# A minibinder at the surface of a DUF1877 family protein

A phenylalanine carried on a loop marks the site studied here, on a DUF1877 family protein. Nonpolar strand residues and a cluster of charged side chains lie in the same site, and a 76-residue minibinder covers it with its first helix and neighbouring strands. None of these binders has been made or assayed, so every structure and every effect on binding is a computed prediction.

Target sequence: MSMSFFLQAFTAAQLEQMRDDPECINTLVDGQQAQAAIDLDYVGDALRIALNGVGFASDEMVGEVLSFGCMLVDPELVKVQAAMLARWDQPRLMARVEEMYNDEEAEEMPDVQVSGPALWPHFVTLQQFYQQAAQQGWAVLIYLA

Starting binder sequence: DNIELQNLAWNFIKDVAFKLVKMTGTKDLRLLEYRILPGKLEAIFESAHGEKYLAEADYDEDFRISNDRIRIRLIA

Co-folded model of the target and the binder:
């Protein structure tokens, strides 16, 4: 019943294809044309909130593709977000998760509660994905399914 | 500003999608369109059966939506 966050990495040339013809996003994603792909499963929203949006932020949304649209992260912003994610370690994430669930004034709570230990492997997956994308100069596409 | 507003719109769409999945019992939904208006977000979703839902929320000067103020109604 819960939706998953998916992230896929594409070359700068593939990003330009998407900008020239947004409909090709459906083809590139469905045709498995990404350079790398991860599935954050049902825990992606908890991870997004724990990280205050780092790894999920963009100023470029394409709304009429895929089931629920997508966010495009250009290679420069990928590098910025990769550097920000690199500052996190397991103790920091665990502390953040406790803070998140104990904050009675929180503006957002994840749809599914996820423990710190359960969240950590998915954070590592996200961190490594961004590190690779940044090293390669790739763009990132974020979507829900 | 632009990044904050786009992230707000994306999170609004996500929250509406989660609510609609709970309301309808299915993930077989798609976003038809969304609009970012002064102080307001709107989105239209369609089910596999052609039912259309309008979602609306107001946002403030800090690009925040109140947690319980997303309004969803069947329009077709």
């Amino acid at each position: 019943m819960s939706m998953s966050f998916f992230l896929q990495a594409f070359t700068a040339a593939q990003l330009e294809q998407m900008r020239d013809d947004p409909e090709c996003i459906n083809t590139l994603v469905d045709g498995q044309q990404a350079q790398a792909a991860i599935d954050l499963d049902y825990v992606g929203d908890a991870l997004r909130i724990a990280l205050n949006g780092v790894g999920f932020a963009s100023d470029e949304m394409v709304g009429e593709v895929l089931s629920f649209g997508c966010m495009l992260v250009d290679p420069e912003l990928v590098k910025v977000q990769a550097a920000m994610l690199a500052r996190w370690d397991q103790p920091r994430l665990m502390a953040r998760v406790e803070e998140m669930y104990n904050d009675e004034e929180a503006e957002e709570m994840p749809d599914v509660q996820v423990s710190g230990p359960a969240l950590w492997p998915h954070f590592v997956t996200l961190q490594q994905f961004y590190q690779q994308a940044a090293q390669q100069g790739w763009a990132v596409l974020i979507y829900l399914a | 500003d632009n990044i904050e507003l786009q992230n707000l719109a994306w999170n609004f769409i996500k929250d509406v999608a989660f609510k609609l999945v709970k309301m309808t019992g299915t993930k077989d939904l798609r976003l038809l369109e969304y609009r970012i208006l002064p102080g307001k977000l709107e989105a239209i979703f369609e089910s596999a059966h052609g039912e259309k839902y309008l979602a609306e929320a107001d946002y403030d000067e800090d690009f925040r939506i109140s947690n319980d103020r997303i309004r969803i109604r069947l329009i077709a």

That phenylalanine is the target's Phe68, initially contacted by the binder's Ala17, Leu29, Leu31 and Phe45. Along the binder's first helix, Trp10 lies against the target's Met61, Met71 and Leu144, and Lys14 forms a salt bridge with the target's Asp45. All mutations are in the binder, and each variant is built from the best design so far and compared with it.

## The middle of the first helix

The first variant has arginine in place of Phe18, which probably leaves the binder holding the target far less tightly. The phenyl ring rests on the target's Met3, Asp45 and Asp111. Arginine forms salt bridges with both aspartates but leaves the methionine, and the binder's Lys22 loses its own bridge to Asp111. The new charge pairs apparently cannot repay these losses.

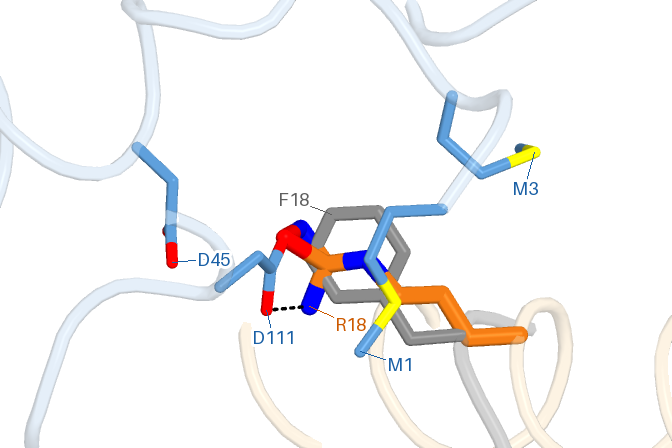
Arginine in place of Phe18 near the target's Met1, Met3, Asp45 and Asp111, with the old side chain gray, the new one orange and target residues blue. The close-ups each come from a single predicted structure, whose polar contacts are dashed; the text follows the consensus of the predictions, so the two can differ.

The interaction made by the variant with valine in place of Ala17 is predicted to gain strength. Alanine reaches only the target's Phe68, whereas valine also reaches its Met3. The added methyl groups plausibly fill space between these nonpolar side chains, and Val17 is carried forward.

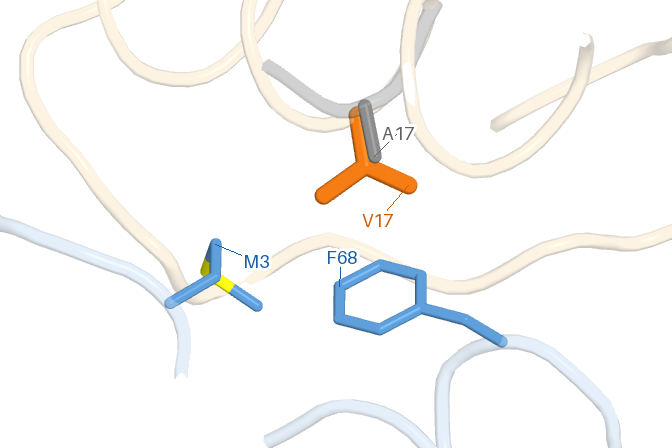
Valine in place of Ala17, with the target's Met3 and Phe68.

## The first strand and its surroundings

With alanine in place of Gly25, glutamate in place of Tyr34 and glutamine in place of Arg64, the predicted effect on binding is a large reduction. Position 25 still only grazes the target's Met1. Glu34, on the first strand, brings a charge to the target's nonpolar Met61 and loses its Gly63, while the neutral Gln64 gives up a loop's salt bridge to the target's Glu107. Either change could be costly, but their shares cannot be separated.

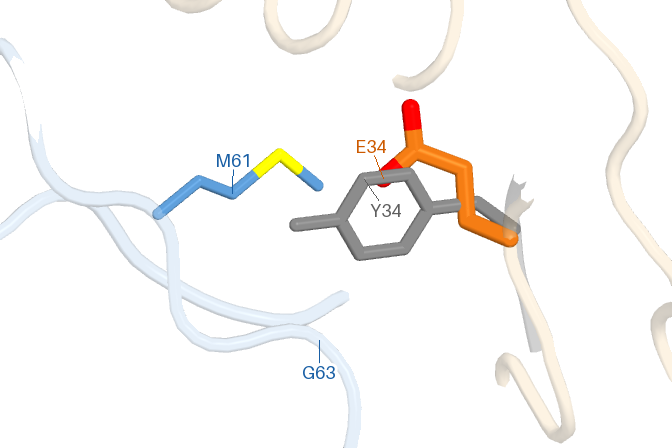
Glutamate in place of Tyr34, with the target's Met61 and Gly63.

After leucine in place of Trp10, leucine in place of Gly25 and lysine in place of Leu32, the binder is expected to hold on much more loosely. No reliable bound arrangement emerges. Beforehand, Gly25 and Leu32 contribute little direct contact, whereas Trp10 spreads across the target's Met61, Met71, Tyr143 and Leu144. Loss of the broad indole ring is the likeliest cause, though it is not tested alone.

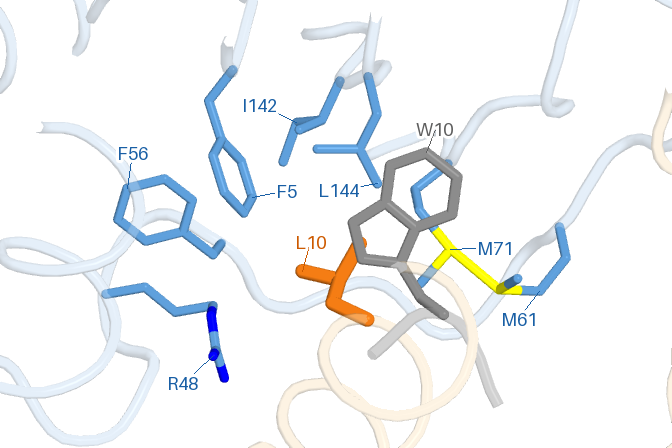
Leucine in place of Trp10, with target residues including Phe5, Met61, Met71 and Leu144.

Glutamate in place of Asp1, together with isoleucine in place of Tyr34, probably leaves binding far weaker. Position 1 loses a glancing contact with the target's Asp59, and Ile34 keeps the target's Met61 but not Gly63. The binder's Asn7 also loses its hydrogen bond to the backbone of the target's Ser58. Neither mutation can be singled out.

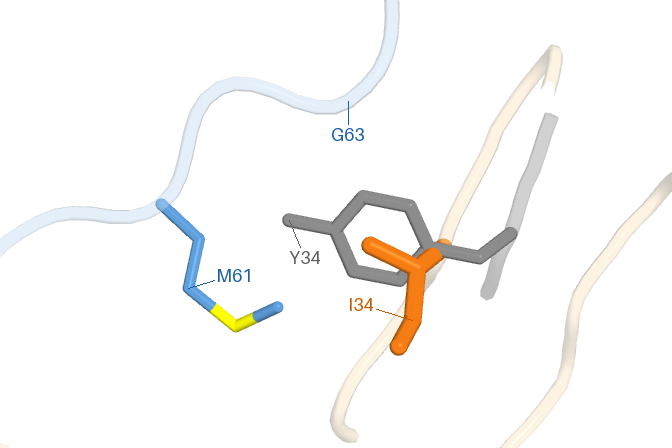
Isoleucine in place of Tyr34, with the target's Met61 and Gly63.

The variant with tyrosine in place of Leu31 loses a great deal of predicted binding strength. Leucine, on the first strand, fits against the target's Gly63 and Phe68 while its backbone hydrogen-bonds to that of the target's Ser67. With tyrosine, no dependable pose is found, suggesting that the ring is too bulky for this close approach.

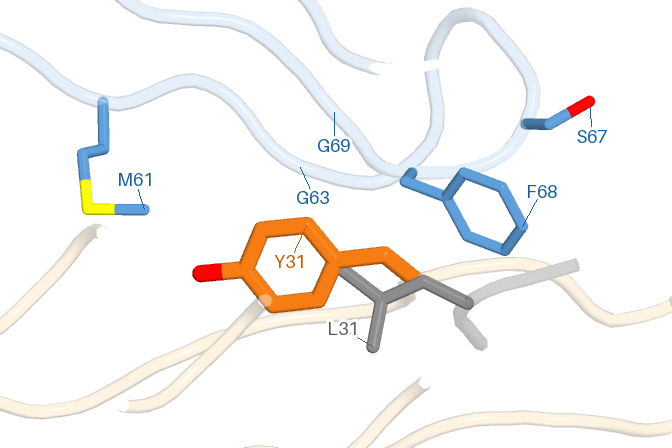
Tyrosine in place of Leu31, with the target's Met61, Gly63, Ser67, Phe68 and Gly69.

The computed effect of phenylalanine in place of Leu31 is a large reduction in binding. The ring keeps leucine's contacts and adds the target's Gly69, but the binder's Leu29 and Phe45 both come off the target's Phe68. A ring here seems to displace its neighbours even without a hydroxyl, and Leu31 stays.

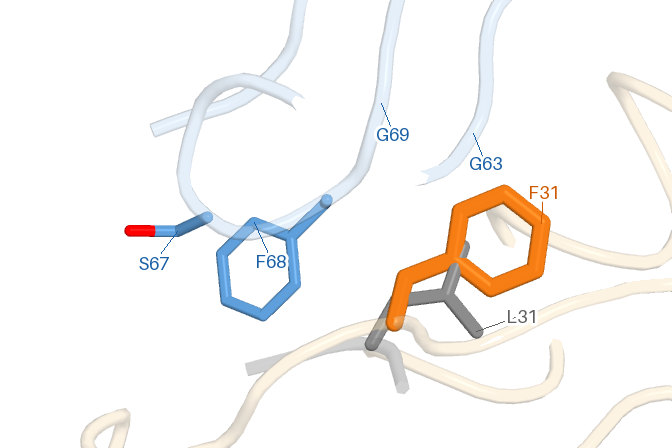
Phenylalanine in place of Leu31, with the target's Gly63, Ser67, Phe68 and Gly69.

## The helix beside the charged cluster

After methionine in place of Phe18 and isoleucine in place of Leu29, the modelled hold on the target is much looser. Ile29 retains leucine's contact with the target's Phe68, but Met18 only brushes the target's Met3 and Asp111, and the bridge from the binder's Lys22 disappears. A flexible chain may be a poor substitute for a flat ring, although the second mutation clouds this reading.

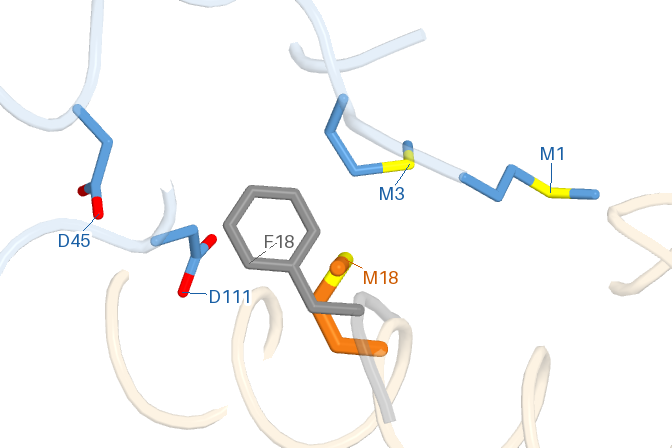
Methionine in place of Phe18, with the target's Met1, Met3, Asp45 and Asp111.

Glutamate in place of Phe18 probably leaves the binder attached far less tightly. The model finds no convincing placement for it. The mutation removes the ring from the target's Met3 and would bring a carboxylate near its Asp45 and Asp111, so lost packing and charge repulsion may both contribute.

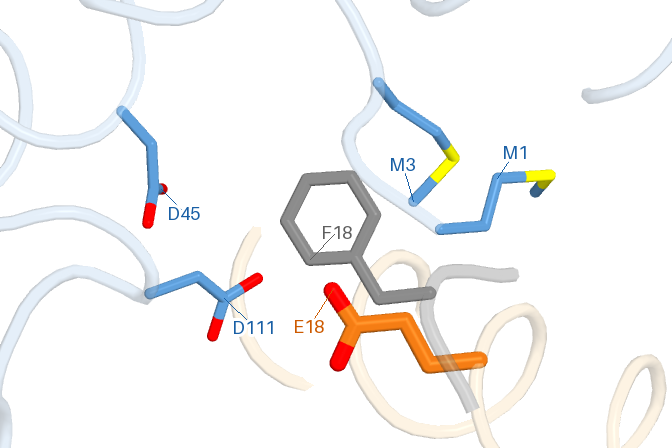
Glutamate in place of Phe18, with the target's Met1, Met3, Asp45 and Asp111.

The variant with arginine in place of Gln6, leucine in place of Phe18 and lysine in place of Arg30 makes a much weaker predicted interaction. Arg6 adds a hydrogen bond to the backbone of the target's Asp59, Leu18 keeps the ring's partners, and Lys30 retains only a faint contact with the target's Ser67. These modest differences do not explain so large a loss.

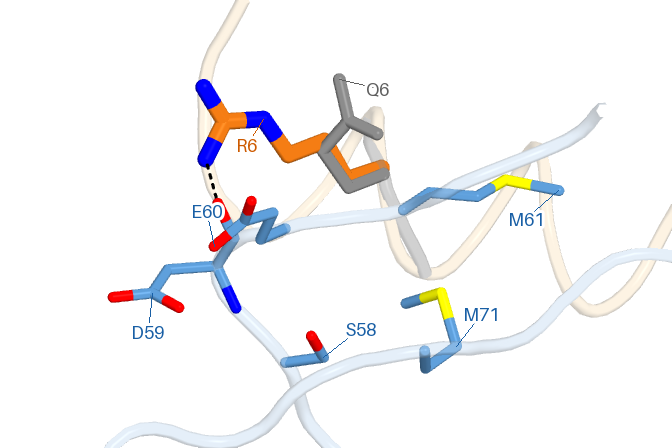
Arginine in place of Gln6, with the target's Ser58, Asp59, Glu60, Met61 and Met71.

The predicted effect of aspartate in place of Asn11 is a steep fall in binding. Asparagine hydrogen-bonds to the target's Arg48. Aspartate makes this a salt bridge, but also sits near the target's Asp45 and Glu108. The binder shifts, and its Trp10 leaves the target's Met61. Repulsion from the surrounding acids plausibly outweighs the attraction to arginine.

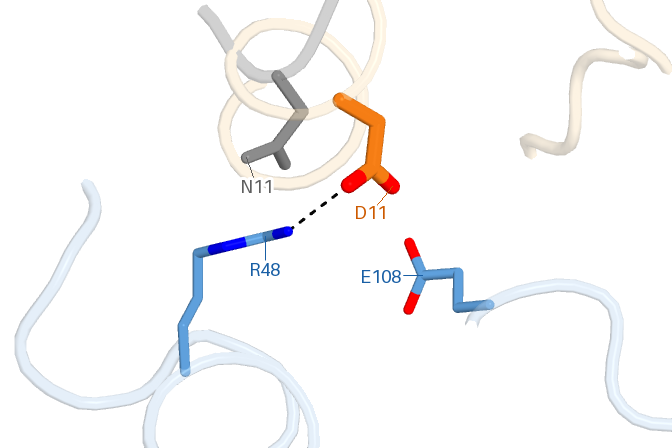
Aspartate in place of Asn11, with the target's Arg48 and Glu108.

After histidine in place of Asn11, isoleucine in place of Phe18 and glutamate in place of Leu29, the binder is expected to grip far more loosely. In a shifted pose, His11 trades the hydrogen bond with the target's Arg48 for contact with its Glu108. Ile18 loses the target's Met3, and the charged Glu29 scarcely reaches the target's Phe68. Any of these losses could matter.

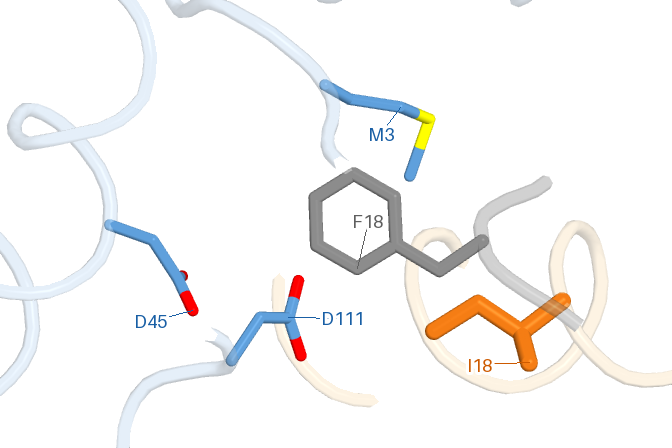
Isoleucine in place of Phe18, with the target's Met3, Asp45 and Asp111.

## The second strand, the helix tip and a distal loop

Proline in place of Phe45 probably leaves binding much weaker. The second strand loses its aromatic contact with the target's Phe68, and the binder's Leu31 comes away from the target's Gly63. Proline also lacks the backbone NH used in strand pairing, so it may disturb the binder's own sheet.

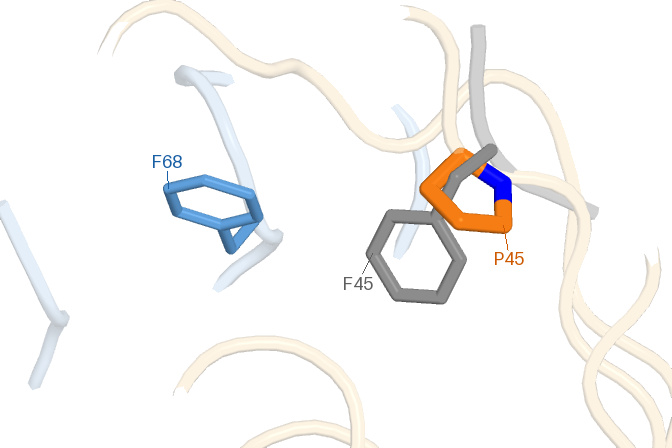
Proline in place of Phe45, with the target's Phe68.

The variant with tyrosine in place of Ile3 and serine in place of Gln6 gains predicted binding strength. At the start of the helix, Tyr3 covers the same stretch of target loop as isoleucine, Ala57 to Asp59, while Ser6 adds a hydrogen bond to the backbone of Asp59. A broad ring and a short polar side chain may fit this loop more closely. Both are kept, with the credit undivided.

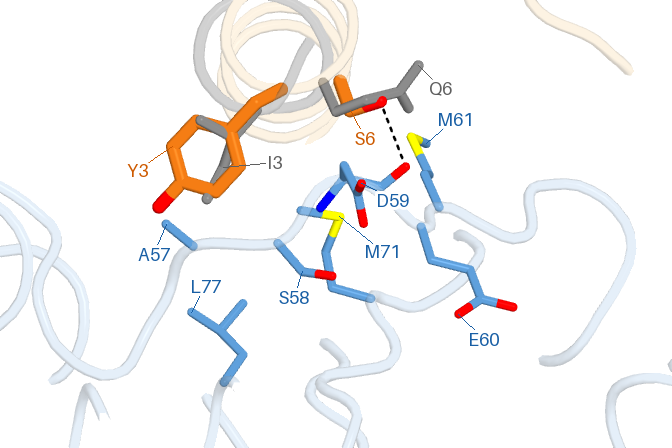
Serine in place of Gln6 and tyrosine in place of Ile3, with target residues including Ala57, Ser58 and Asp59.

The computed effect of phenylalanine in place of Ile65 is an improvement in binding. Neither side chain at this loop position makes lasting contact with the target, so the contacts offer no explanation. An influence on the binder's own packing is conceivable, and Phe65 is carried forward.

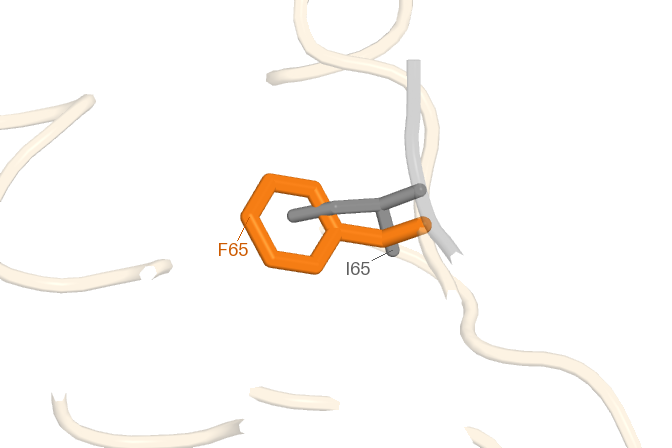
Phenylalanine in place of Ile65, with no target residue near enough to be drawn.

## The contact face of the first helix

After tyrosine in place of Phe18, the binder is predicted to hold on more loosely. The ring keeps the target's Met3 and gains its Met1 and a hydrogen bond to its Asp111. However, the binder shifts, and its Tyr3 and Ser6 lose their earlier hold on the target's Asp59. The penalty is milder than with arginine or glutamate, consistent with a preference for an aromatic ring.

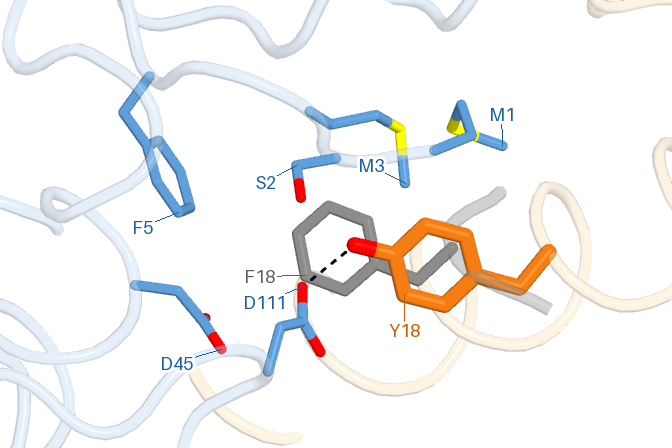
Tyrosine in place of Phe18, with target residues including Met1, Met3, Asp45 and Asp111.

Serine in place of Asn11 probably leaves the binder less tightly bound. Its hydrogen bond goes to the target's Glu108 instead of Arg48, and the pose changes, taking the binder's Tyr3 to the target's Val54, Gln81 and Met84. Asparagine may be preferred because it reaches Arg48 without bringing a negative charge.

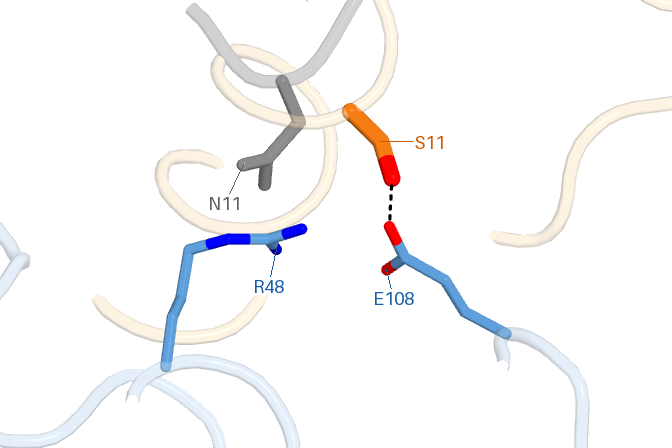
Serine in place of Asn11, with the target's Arg48 and Glu108.

The variant with isoleucine in place of Asn2, isoleucine in place of Tyr34 and tryptophan in place of Phe45 makes a stronger predicted interaction. Asn2 merely skims the target's Asp59, whereas Ile2 settles against its Ala57 and Leu77. Ile34 stays on the target's Met61 and Trp45 on its Phe68, and the binder moves so that its Tyr3 meets the target's Val54, Gln81 and Met84. Added nonpolar packing is a plausible cause, but no mutation is isolated. All three are kept, including Ile34, which earlier belonged to a variant with much weaker predicted binding.

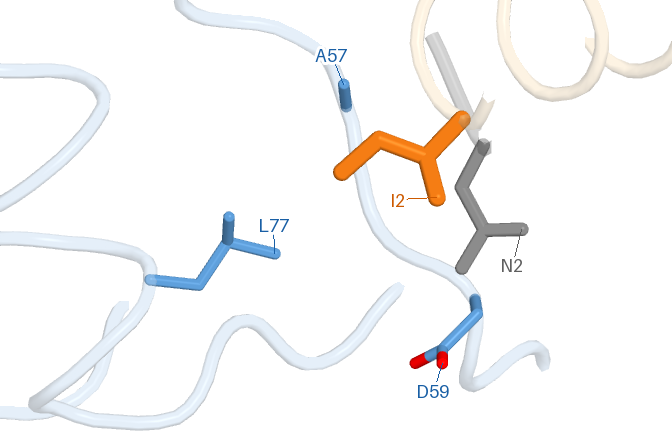
Isoleucine in place of Asn2, with the old binder superimposed on the new pose beside the target's Ala57, Asp59 and Leu77.

With arginine in place of Ile2, alanine in place of Ser6 and alanine in place of Val17, the predicted effect is a large reduction in binding. Arg2 forms a salt bridge with the target's Asp59 and keeps its Leu77, but leaves its Ala57. Ala6 loses serine's hydrogen bond, which in this pose goes to the backbone of the target's Ser58. Ala17 retains valine's partners with less bulk, undoing an earlier favorable mutation. The loss may well be shared among them.

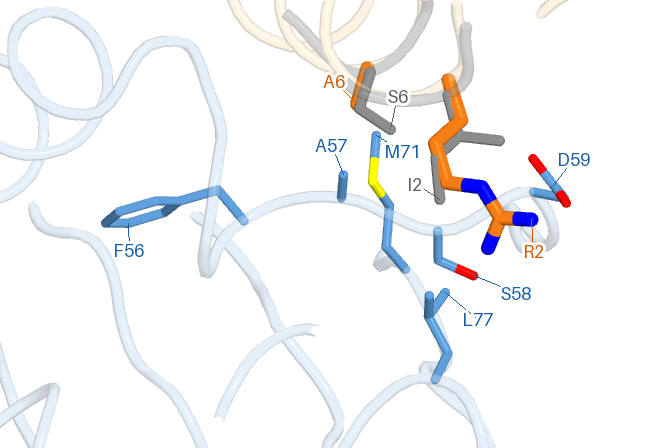
Alanine in place of Ser6 and arginine in place of Ile2, with target residues including Ala57, Ser58, Asp59 and Leu77.

## What the target asks of a binder

The best design overall carries Ile2, Tyr3, Ser6, Val17, Ile34, Trp45 and Phe65. It is predicted to bind far more strongly than the starting design, and its interface is modelled with confidence.

Final binder sequence: DIYELSNLAWNFIKDVVFKLVKMTGTKDLRLLEIRILPGKLEAIWESAHGEKYLAEADYDEDFRFSNDRIRIRLIA

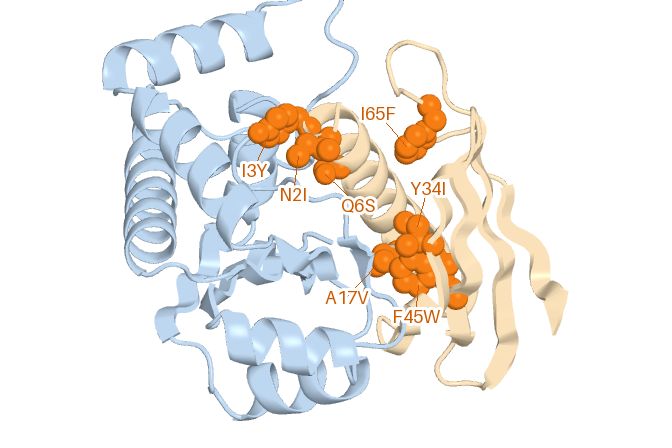
The whole final complex, with the target pale blue, the binder pale orange and the side chains that differ from the start as orange spheres.

The predictions favor a largely nonpolar interface. The binder's Trp10 sits at its centre, finally against the target's Phe5, Arg48, Met71, Ile142 and Leu144. Around the target's Phe68, they favor valine at binder position 17, leucine at 31 and an aromatic ring at 45. Phenylalanine is preferred at 18, beside the target's N-terminal methionines, and at 65, for reasons the contacts do not reveal. Ile2 and Tyr3 at the helix tip, and Ile34 on the target's Met61, are supported only in combination with other mutations.

The favored polar contacts are specific. The binder's Ser6 bonds to the backbone of the target's Ser58, its neutral Asn11 to Arg48 and Glu108, and the backbone of its Leu31 to Glu64 and Ser67. Its Lys14 pairs with the target's Asp45 and Asp111, and its Arg64 with Glu107, though neither is varied alone.

The predictions argue against either charge at binder position 18, an acid at 11, an aromatic ring at 31 and proline at 45. Every variant that introduces a side chain forming a new salt bridge is predicted to bind much more weakly, so a nearby charge on this target is poor grounds for giving up an existing fit.